Student: The target is the heme-transporting ATPase CcmA from a Methylococcaceae bacterium, and the binder is a nanobody. Both are numbered straight along the chain.
Target sequence: MNTPLFFEARQLACIRDDRVLFSGLDFEVNGGQVLLIEGPNGSGKTSLLRILTGLRNPDDGELFWCGSAVSELEAAFYQDVAYVGHMNGMKDDLSVEENLKFAQALAIAALGIDDSLRKVGLDGYQTTSIRFLSAGQRRRLALARLLCTRKHLWILDEPFTSLDKASIKMFENYIEDHVAEGGIVIMTSHHDTGLPSKIVKKIELQS
Starting nanobody: EVQLVESGGGLVQAGGSLRLSCVASGIDISRNLMAWYRQPPGNERDWVATILLKSTSYADSVKGRFTVSRDNAKNTLYLQMNSLEPEDTATYYCWDVRTRIWGQGTLVTVSS

Backbone model:
Amino acid sequence: MNTPLFFEARQLACIRDDRVLFSGLDFEVNGGQVLLIEGPNGSGKTSLLRILTGLRNPDDGELFWCGSAVSELEAAFYQDVAYVGHMNGMKDDLSVEENLKFAQALAIAALGIDDSLRKVGLDGYQTTSIRFLSAGQRRRLALARLLCTRKHLWILDEPFTSLDKASIKMFENYIEDHVAEGGIVIMTSHHDTGLPSKIVKKIELQS
Amino acid sequence: EVQLVESGGGLVQAGGSLRLSCVASGIDISRNLMAWYRQPPGNERDWVATILLKSTSYADSVKGRFTVSRDNAKNTLYLQMNSLEPEDTATYYCWDVRTRIWGQGTLVTVSS
């Protein structure tokens, strides 16, 4: 192994309303890789991502970050995780730049706020309240958080929803840059990605 | 101010051993993902070893020969290097993965 970062799930299980969404789930992903989680709607993809981010406890199994149990690491692990979900927990009554400033205050700053907004096509929206953004603009703002914070593990739930093809290509390039620097991406997507196959690892959830 | 200071490098014969130290100040390394890297002359930096809590990981080229450890009371990271080979010649750096802070490095030269 020639990379310092790796994430591992062992024997994960998730039960929802008396139904087993998945069980005995094993996977690992290393720095330089994108893990693509595939499966039909209802197979537990979002529930899996919530388990990985600590928003939901698994019904069984364990998570490891660089060989250490996430349950022992706690904040030391979660401080290094960026999550972009269906609803990103943005404060609707705050401005675009205020949301990014709060994200940077809780992290090690990377790209500046203005540069991050330019990269996602939101230049000029710094003082706009979140409540006035379209669904696509909100998605772009959520992705700008990835660029303005220095997190090694990106967990992305359908990150390209509401984006046009040009924007999707641009964010695929940002994902490639992240993993090229030794980072990890774990994501779901309903459409084929333009990511190089050499960096993509896939797992399939069953219904 | 966060600083990482490496020491313990030097000239050693092939087959020999060295112990490198990295003293940290301004950060508490006890729960941080800490790594050793090395930069051979004229080359890019290569990952060597990582420690997080009790867990350690090693590059294939050094596995079985190098051991990373730390002393939390001294806020110090160690790299024990055994069975040294000329290919291990490099400047060795300590790195805090989260903050991305590097030390100044300590030179190890392995002669045959």

Tutor: Everything here, structures and outcomes alike, is computed rather than measured: a model's judgement of how well the two chains fit together.

Student: Step one pairs Arg31Glu in CDR1 with Ala59Asp at the end of CDR2. The Arg31 side chain hydrogen-bonds to the backbone of target Glu72 and Leu73, while Ala59 only grazes target Met1 and Asn2. Do these mutations damage binding to the target?

Tutor: They do; predicted binding suffers, and the starting design remains the running best. Glu31 loses both hydrogen bonds and just brushes target Ala76, while Asp59 makes only a light touch on Asn2. The likely reason is charge: an acid now sits where a base was, close to the target's own Glu72. The two mutations came together, so their shares can't be separated.

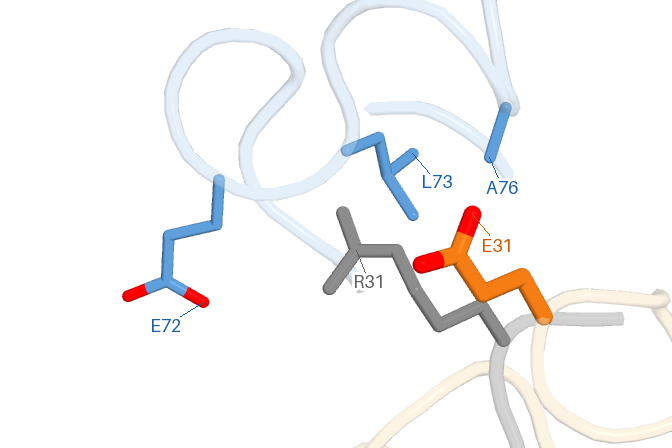
Arg31Glu near target Glu72, Leu73 and Ala76, with the old side chain in gray, the new one in orange and the target's residues in blue. Only one of the repeated predictions is pictured each time, with dashes for its possible hydrogen bonds; the description keeps to bonds found in a majority of the models.

Student: Next, Leu33Met in CDR1 with Leu52Phe in CDR2. Leu33 packs against target Cys66. Leu52 nestles among target Trp65, Ser68 and Leu73, and its backbone hydrogen-bonds to Ser68. I'm deciding whether to order this variant. Better or worse than the running best?

Tutor: Much worse; predicted binding drops sharply, and the running best is unchanged. The model can't settle on a reliable placement for the complex, so there are no new contacts to read. Perhaps side chains of a different size and shape fit poorly in this close-packed spot, but the pair doesn't show which one matters more.

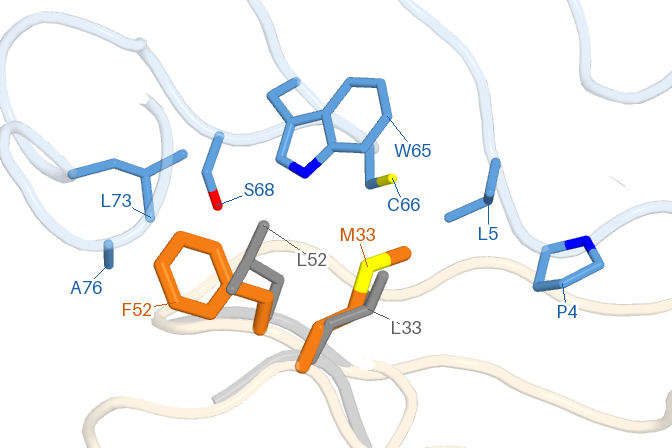
Leu33Met and Leu52Phe laid onto the earlier design's pose, near target Pro4, Leu5, Trp65, Cys66, Ser68, Leu73 and Ala76.

Student: Now a single mutation in CDR2, Ser55Gly. The Ser55 side chain hydrogen-bonds to the backbone of target Gly67 and to Ser68, and it rests against Gly67. If Ser55Gly were adopted, would it be worth keeping for binding purposes?

Tutor: No, predicted binding declines steeply with it, so Ser55 stays. Again the model finds no dependable pose. Glycine has no side chain to offer those hydrogen bonds, which is probably the main loss. Because nothing else changed, the drop belongs to this mutation.

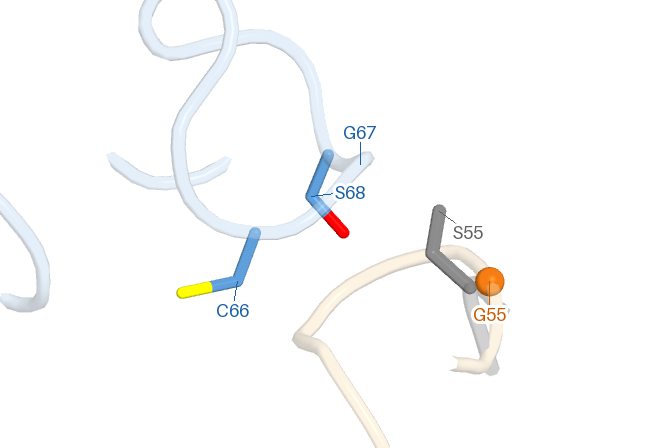
Ser55Gly laid onto the earlier design's pose, near target Cys66, Gly67 and Ser68.

Student: Leu53Val in CDR2 comes with Val97Asn in CDR3. Leu53 packs on target Glu72 and Leu73; Val97 lightly touches target Leu5 and His152. How would the pair change the binder's engagement with the target?

Tutor: It weakens predicted engagement badly, and neither mutation is carried forward. The placement becomes unreliable. Valine is shorter than leucine, and asparagine brings a polar group next to greasy Leu5; either could hurt, and this step can't say which does.

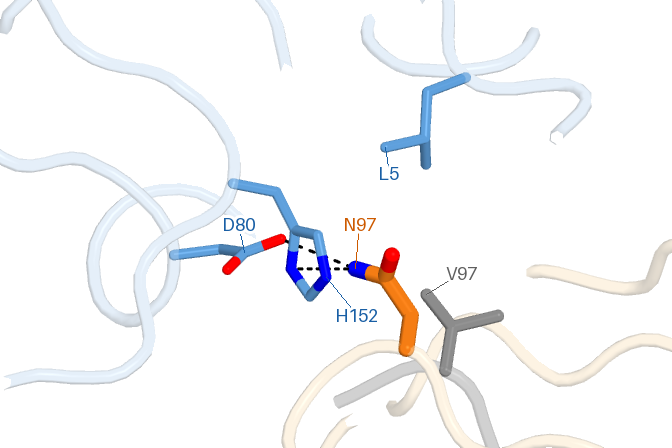
Val97Asn near target Leu5, Asp80 and His152.

Student: Step five is Ala59Pro with Arg100Phe. Ala59 still only skims target Met1 and Asn2. Arg100, in CDR3, lies against target Arg150, positive beside positive. Does this variant show enhanced affinity over the running best?

Tutor: Yes, enhanced, by prediction, and both mutations go into a new running best. Phe100 packs on target Arg150 and His152, while Pro59 has no steady contact with the target. Nearby, the binder's Tyr37 gains contacts with target Met1, Asn2 and Thr3, as Trp47 gives up Asn2 and Thr3 and Ser55 lets go of Ser68. Relief from the like charges is a plausible reason, though proline's share is untested.

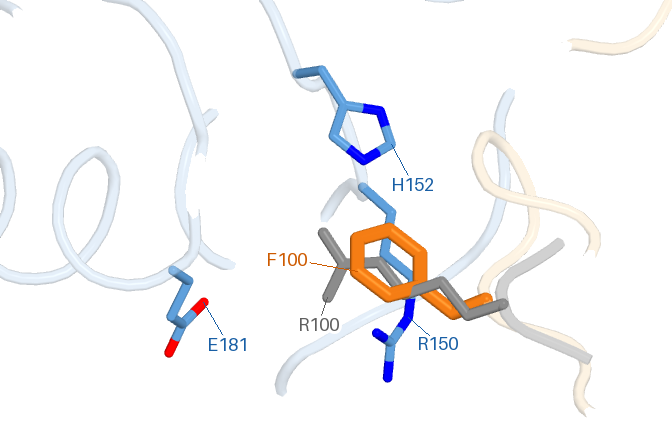
Arg100Phe near target Arg150, His152 and Glu181.

Student: From that design, Leu53His and Ser55Arg, both in CDR2. Leu53 packs on target Glu72 and Leu73. Ser55 now hydrogen-bonds through its side chain to the backbone of Cys66 and rests on Gly67. Give me a call: keep, cut, or indifferent?

Tutor: Cut; predicted binding worsens by a wide margin, and the running best holds. The binder sits in a different pose. Arg55 reaches target Glu72, packing on it and hydrogen-bonding to its backbone, but His53 finds no steady partner. One likely cost is the loss of leucine's greasy packing, though the blame can't be divided.

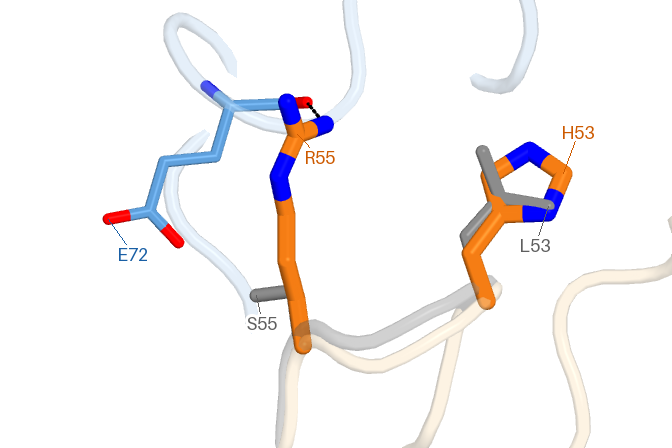
Ser55Arg and Leu53His near target Glu72, with the old binder laid onto the new pose.

Student: Step seven is Leu33Val with Thr50Tyr. Leu33 packs on target Cys66, and Thr50, at the start of CDR2, makes slight contact with Thr3 and Pro4. Does the pair damage binding to the target?

Tutor: It does; predicted binding suffers heavily, and the running best stays put. No trustworthy pose comes out. Valine fills less space than leucine and tyrosine far more than threonine, so the fit may be upset from either side.

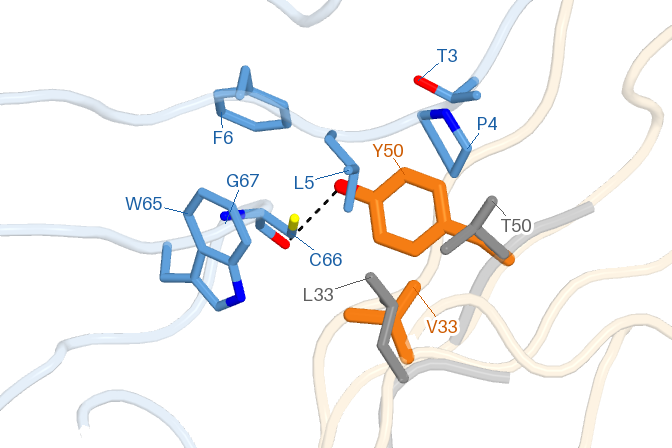
Leu33Val and Thr50Tyr near target Thr3, Pro4, Leu5, Phe6, Trp65, Cys66 and Gly67.

Student: What about Thr50Ser with Leu52Val? Thr50 has only that slight contact with Thr3 and Pro4, while Leu52 packs on Trp65, Ser68 and Leu73 and has its backbone bond to Ser68. If I were ordering, would this bind better or worse than the running best?

Tutor: Worse; predicted binding drops, though less drastically than in the previous step. The running best is kept. The pose shifts: Ser50 gains a side-chain hydrogen bond to the backbone of target Cys66, but Val52 keeps only Leu73, and Arg31 loses its bonds to the backbone of Glu72 and Leu73. Leu33 moves from Cys66 to Leu73. Valine's shorter reach may explain part of this.

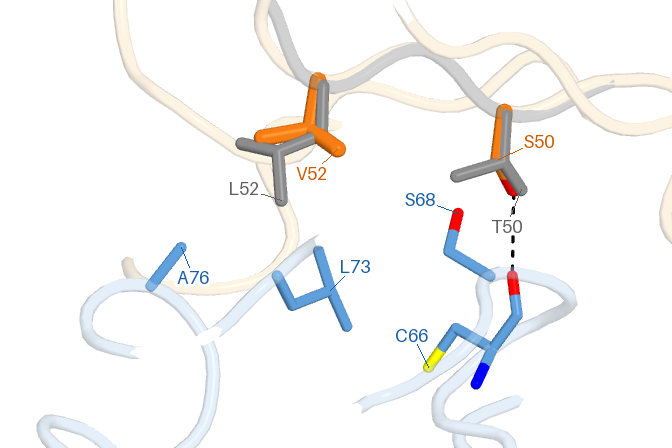
Leu52Val and Thr50Ser near target Cys66, Ser68, Leu73 and Ala76, with the old binder laid onto the new pose.

Student: Back to position 55, with Ser55Ile alone. The serine bonds to the backbone of Cys66 and packs on Gly67. Would isoleucine be worth keeping for binding purposes?

Tutor: No, predicted binding declines with it, and serine stays in the running best. Ile55 packs on target Gly67 and Ser68, and Thr50 picks up Pro4, while Arg45 loses Met1. The bulkier side chain does find surface to touch, but it can't hydrogen-bond, and that is the probable cost.

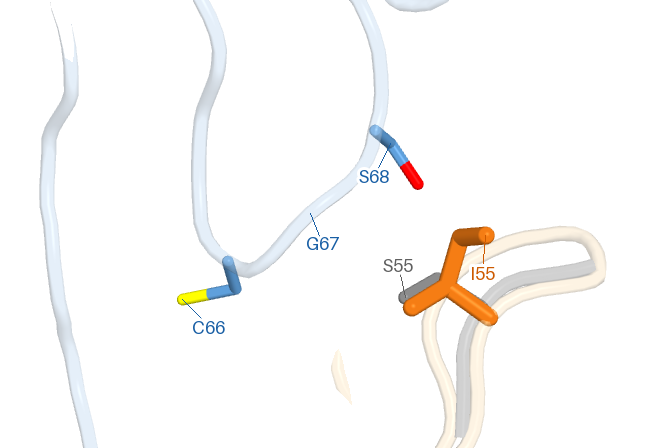
Ser55Ile near target Cys66, Gly67 and Ser68.

Student: Then Leu53Ile together with Ser55Gly. Leu53 covers target Glu72 and Leu73, and Ser55 has the contacts we just described. How would this change engagement?

Tutor: It weakens predicted engagement severely, so the running best is untouched. The model loses any dependable placement. Ser55Gly did the same by itself in the starting design, so the missing serine side chain may well be enough; what Leu53Ile adds is unknown.

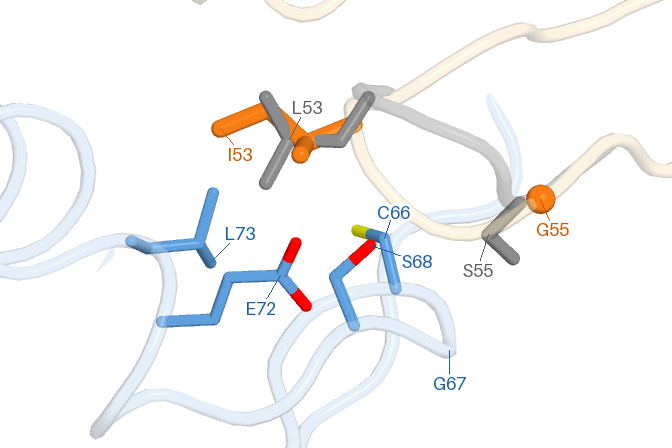
Ser55Gly and Leu53Ile laid onto the earlier design's pose, near target Cys66, Gly67, Ser68, Glu72 and Leu73.

Student: Step eleven is a single mutation in CDR3, Val97Phe. In the running best, Val97 packs on target Thr3. Does the phenylalanine show enhanced affinity?

Tutor: Yes, enhanced, and by a large predicted margin; Val97Phe joins the running best. Phe97 packs on target Pro4, Leu5 and His152, and its backbone hydrogen-bonds to His152. Trp47 recovers its packing on Met1, Asn2 and Thr3, while Tyr37 gives up its contacts there. A large aromatic side chain probably covers this mostly greasy patch better than small valine. As the only change, it earns the credit.

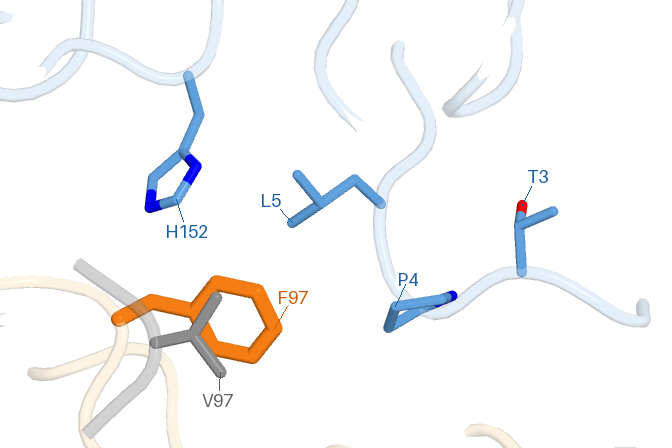
Val97Phe near target Thr3, Pro4, Leu5 and His152.

Student: Now Ser57Ile and Tyr58Leu, late in CDR2. Ser57 lightly touches target Met1, Pro4 and Phe6, and Tyr58 grazes Met1. Keep, cut, or indifferent?

Tutor: Cut; predicted binding worsens, and the running best stands. Ile57 actually packs on Met1, Phe6 and Cys66, and Leu33 gains Trp65, whereas Leu58 still only grazes Met1. Phe97 loses its backbone bond to His152. The contacts don't clearly explain the result: more greasy contact is simply not rewarded here.

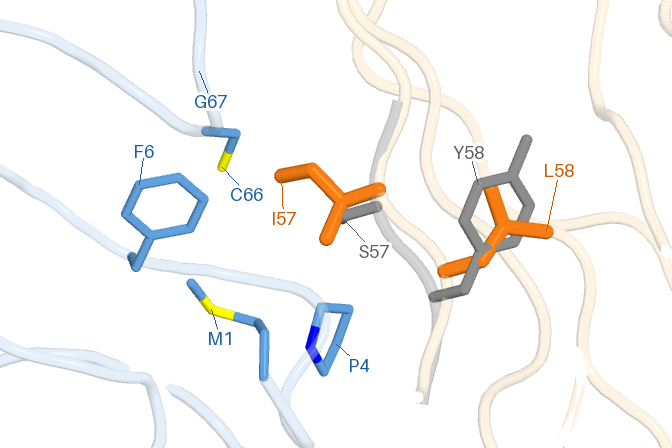
Ser57Ile and Tyr58Leu near target Met1, Pro4, Phe6, Cys66 and Gly67.

Student: Leu33Tyr with Leu52Lys takes us back to the two leucines, one on Cys66, the other among Trp65, Ser68 and Leu73. Does this pair damage binding?

Tutor: It does; predicted binding suffers greatly, and both leucines remain. There is no reliable pose to inspect. Lysine would put a positive charge among greasy neighbors, and tyrosine is bulkier than leucine, so either is a reasonable suspect.

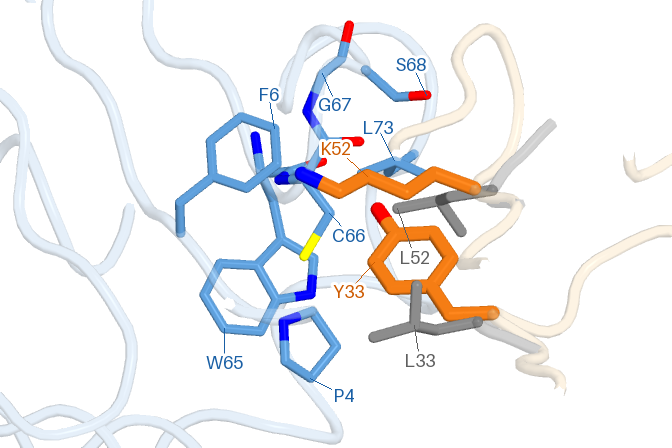
Leu52Lys and Leu33Tyr laid onto the earlier design's pose, near target Pro4, Phe6, Trp65, Cys66, Gly67, Ser68 and Leu73.

Student: Position 33 by itself, then: Leu33Pro, replacing the leucine that packs on Cys66. Better or worse than the running best, if I were to order it?

Tutor: Much worse; predicted binding drops sharply, and the running best is unchanged. Once more the placement can't be trusted. Proline's compact, rigid ring probably can't fill leucine's space. This step ties a large loss to position 33 alone.

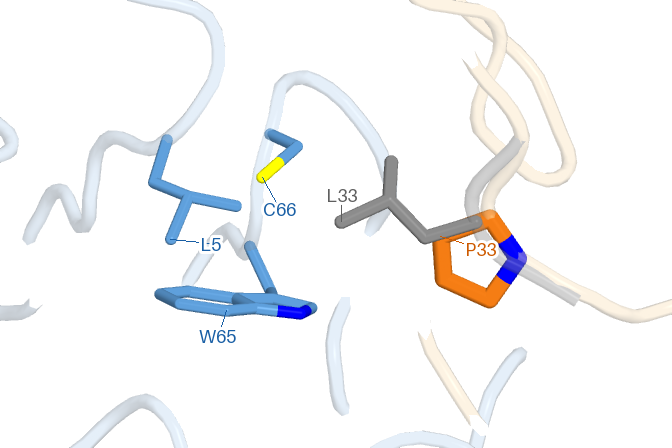
Leu33Pro laid onto the earlier design's pose, near target Leu5, Trp65 and Cys66.

Student: Thr50Val with Leu53Val comes next. Thr50 barely meets target Pro4, and Leu53 packs on Glu72 and Leu73. Would the pair be worth keeping?

Tutor: No, predicted binding falls far with it, and neither valine is adopted. No dependable pose emerges. Leu53Val also featured in the failed step four, so the shorter side chain is a fair suspect, but it has never been tried alone.

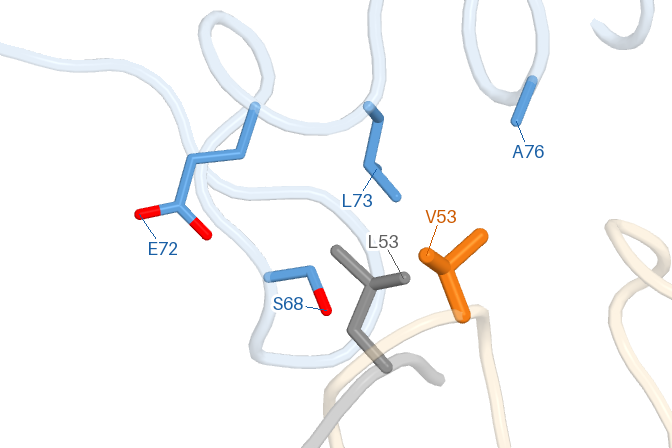
Leu53Val near target Ser68, Glu72, Leu73 and Ala76.

Student: Phe100Met, alone in CDR3. Phe100 now packs on target Ile108, Arg150 and His152. How does methionine change engagement?

Tutor: It leaves predicted engagement about the same, so the running best keeps Phe100. Met100 still packs on Arg150 and His152 but misses Ile108. Two neighboring hydrogen bonds also go: the Phe97 backbone to His152, and Arg98 to Gln79. Methionine is also long and nonpolar, which may be why it substitutes so well.

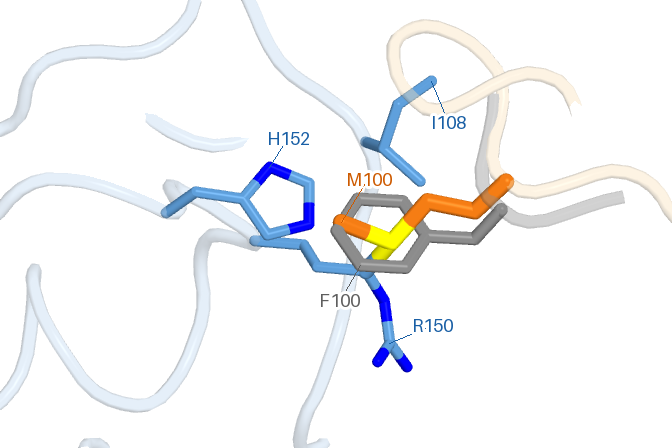
Phe100Met near target Ile108, Arg150 and His152.

Student: And Leu53Ile with Phe100Ile? The leucine covers Glu72 and Leu73, and the phenylalanine covers Ile108, Arg150 and His152. Does this variant show enhanced affinity?

Tutor: No, diminished, by prediction, and the running best carries on. Ile53 keeps only Leu73, and Ile100 only Arg150, although Arg98 picks up Ile108. Isoleucine seems to cover less than either original residue, but the shares of the two mutations stay mixed.

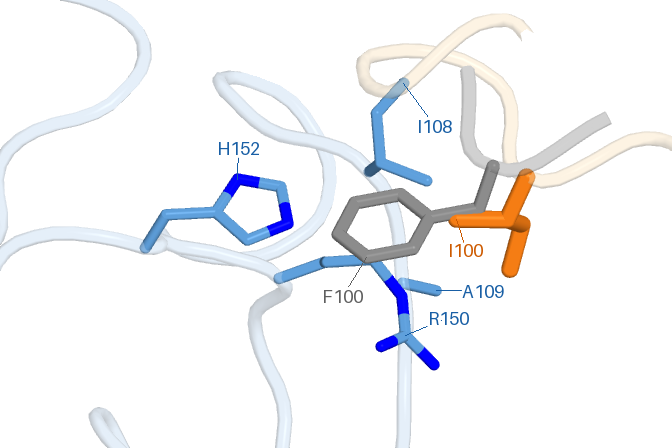
Phe100Ile near target Ile108, Ala109, Arg150 and His152.

Student: Ser55Asp, on its own. In the running best, Ser55 again bonds through its side chain to the backbone of Gly67 and to Ser68, and packs on Gly67. Your call?

Tutor: Cut; predicted binding worsens, and Ser55 stays. Asp55 still packs on Gly67 and hydrogen-bonds to Ser68, but the bond to the Gly67 backbone is gone. Arg98 gains packing on Gln79, and Phe97 loses its backbone bond to His152. Losing the Gly67 bond is the likeliest cost, since the larger, charged side chain keeps the rest.

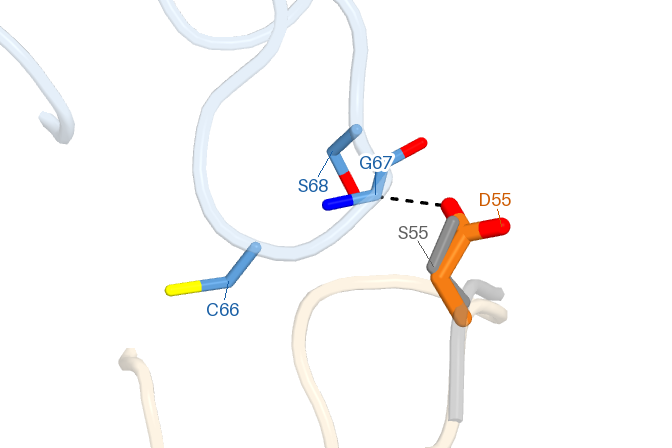
Ser55Asp near target Cys66, Gly67 and Ser68.

Student: So which design comes out on top?

Tutor: The one from step eleven: the start plus Ala59Pro, Val97Phe and Arg100Phe. It is predicted to bind far better than the start, with a confident pose.
Final nanobody: EVQLVESGGGLVQAGGSLRLSCVASGIDISRNLMAWYRQPPGNERDWVATILLKSTSYPDSVKGRFTVSRDNAKNTLYLQMNSLEPEDTATYYCWDFRTFIWGQGTLVTVSS

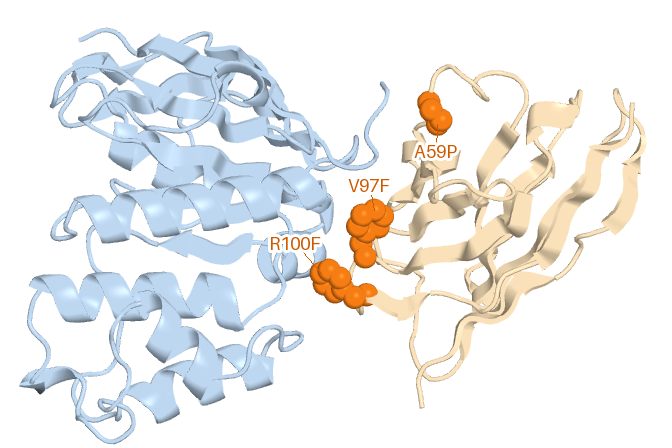
The whole final complex, with the target in pale blue, the binder in pale orange and the side chains that differ from the start as orange spheres.

Student: What does this target want from a binder?

Tutor: The predictions favor a greasy core with a few well-placed polar contacts. At position 33 they favor leucine against target Cys66: proline alone fails badly, and methionine, valine and tyrosine all fail in pairs. Leucine also looks best at 52, among Trp65, Ser68 and Leu73, and at 53, over Glu72 and Leu73, though every test at those two positions came with a partner mutation.

Position 55 wants a small side chain that can hydrogen-bond. Serine beats glycine, isoleucine and aspartate, each tried alone, and all three lack its bond to the target backbone.

In CDR3, a large aromatic at 97 suits Pro4, Leu5 and His152, and is the clearest single gain. Position 100, beside target Arg150, favors a long or broad nonpolar side chain: phenylalanine and methionine are about equal. Arginine there puts like charges together, although its replacement arrived along with Pro59, whose own value is unknown.

Arg31, bonded to the backbone of Glu72 and Leu73, seems worth keeping, and an acid there looks unwise, with the caveat that it was tested only alongside Ala59Asp. Trp47 packs along target Met1 to Pro4, and Arg98 bonds to Gln79; neither was mutated, so their importance is inferred from contacts alone. The predictions also advise against trimming the leucines, placing charge among them, or adding greasy bulk at 57 and 58 just to gain contact.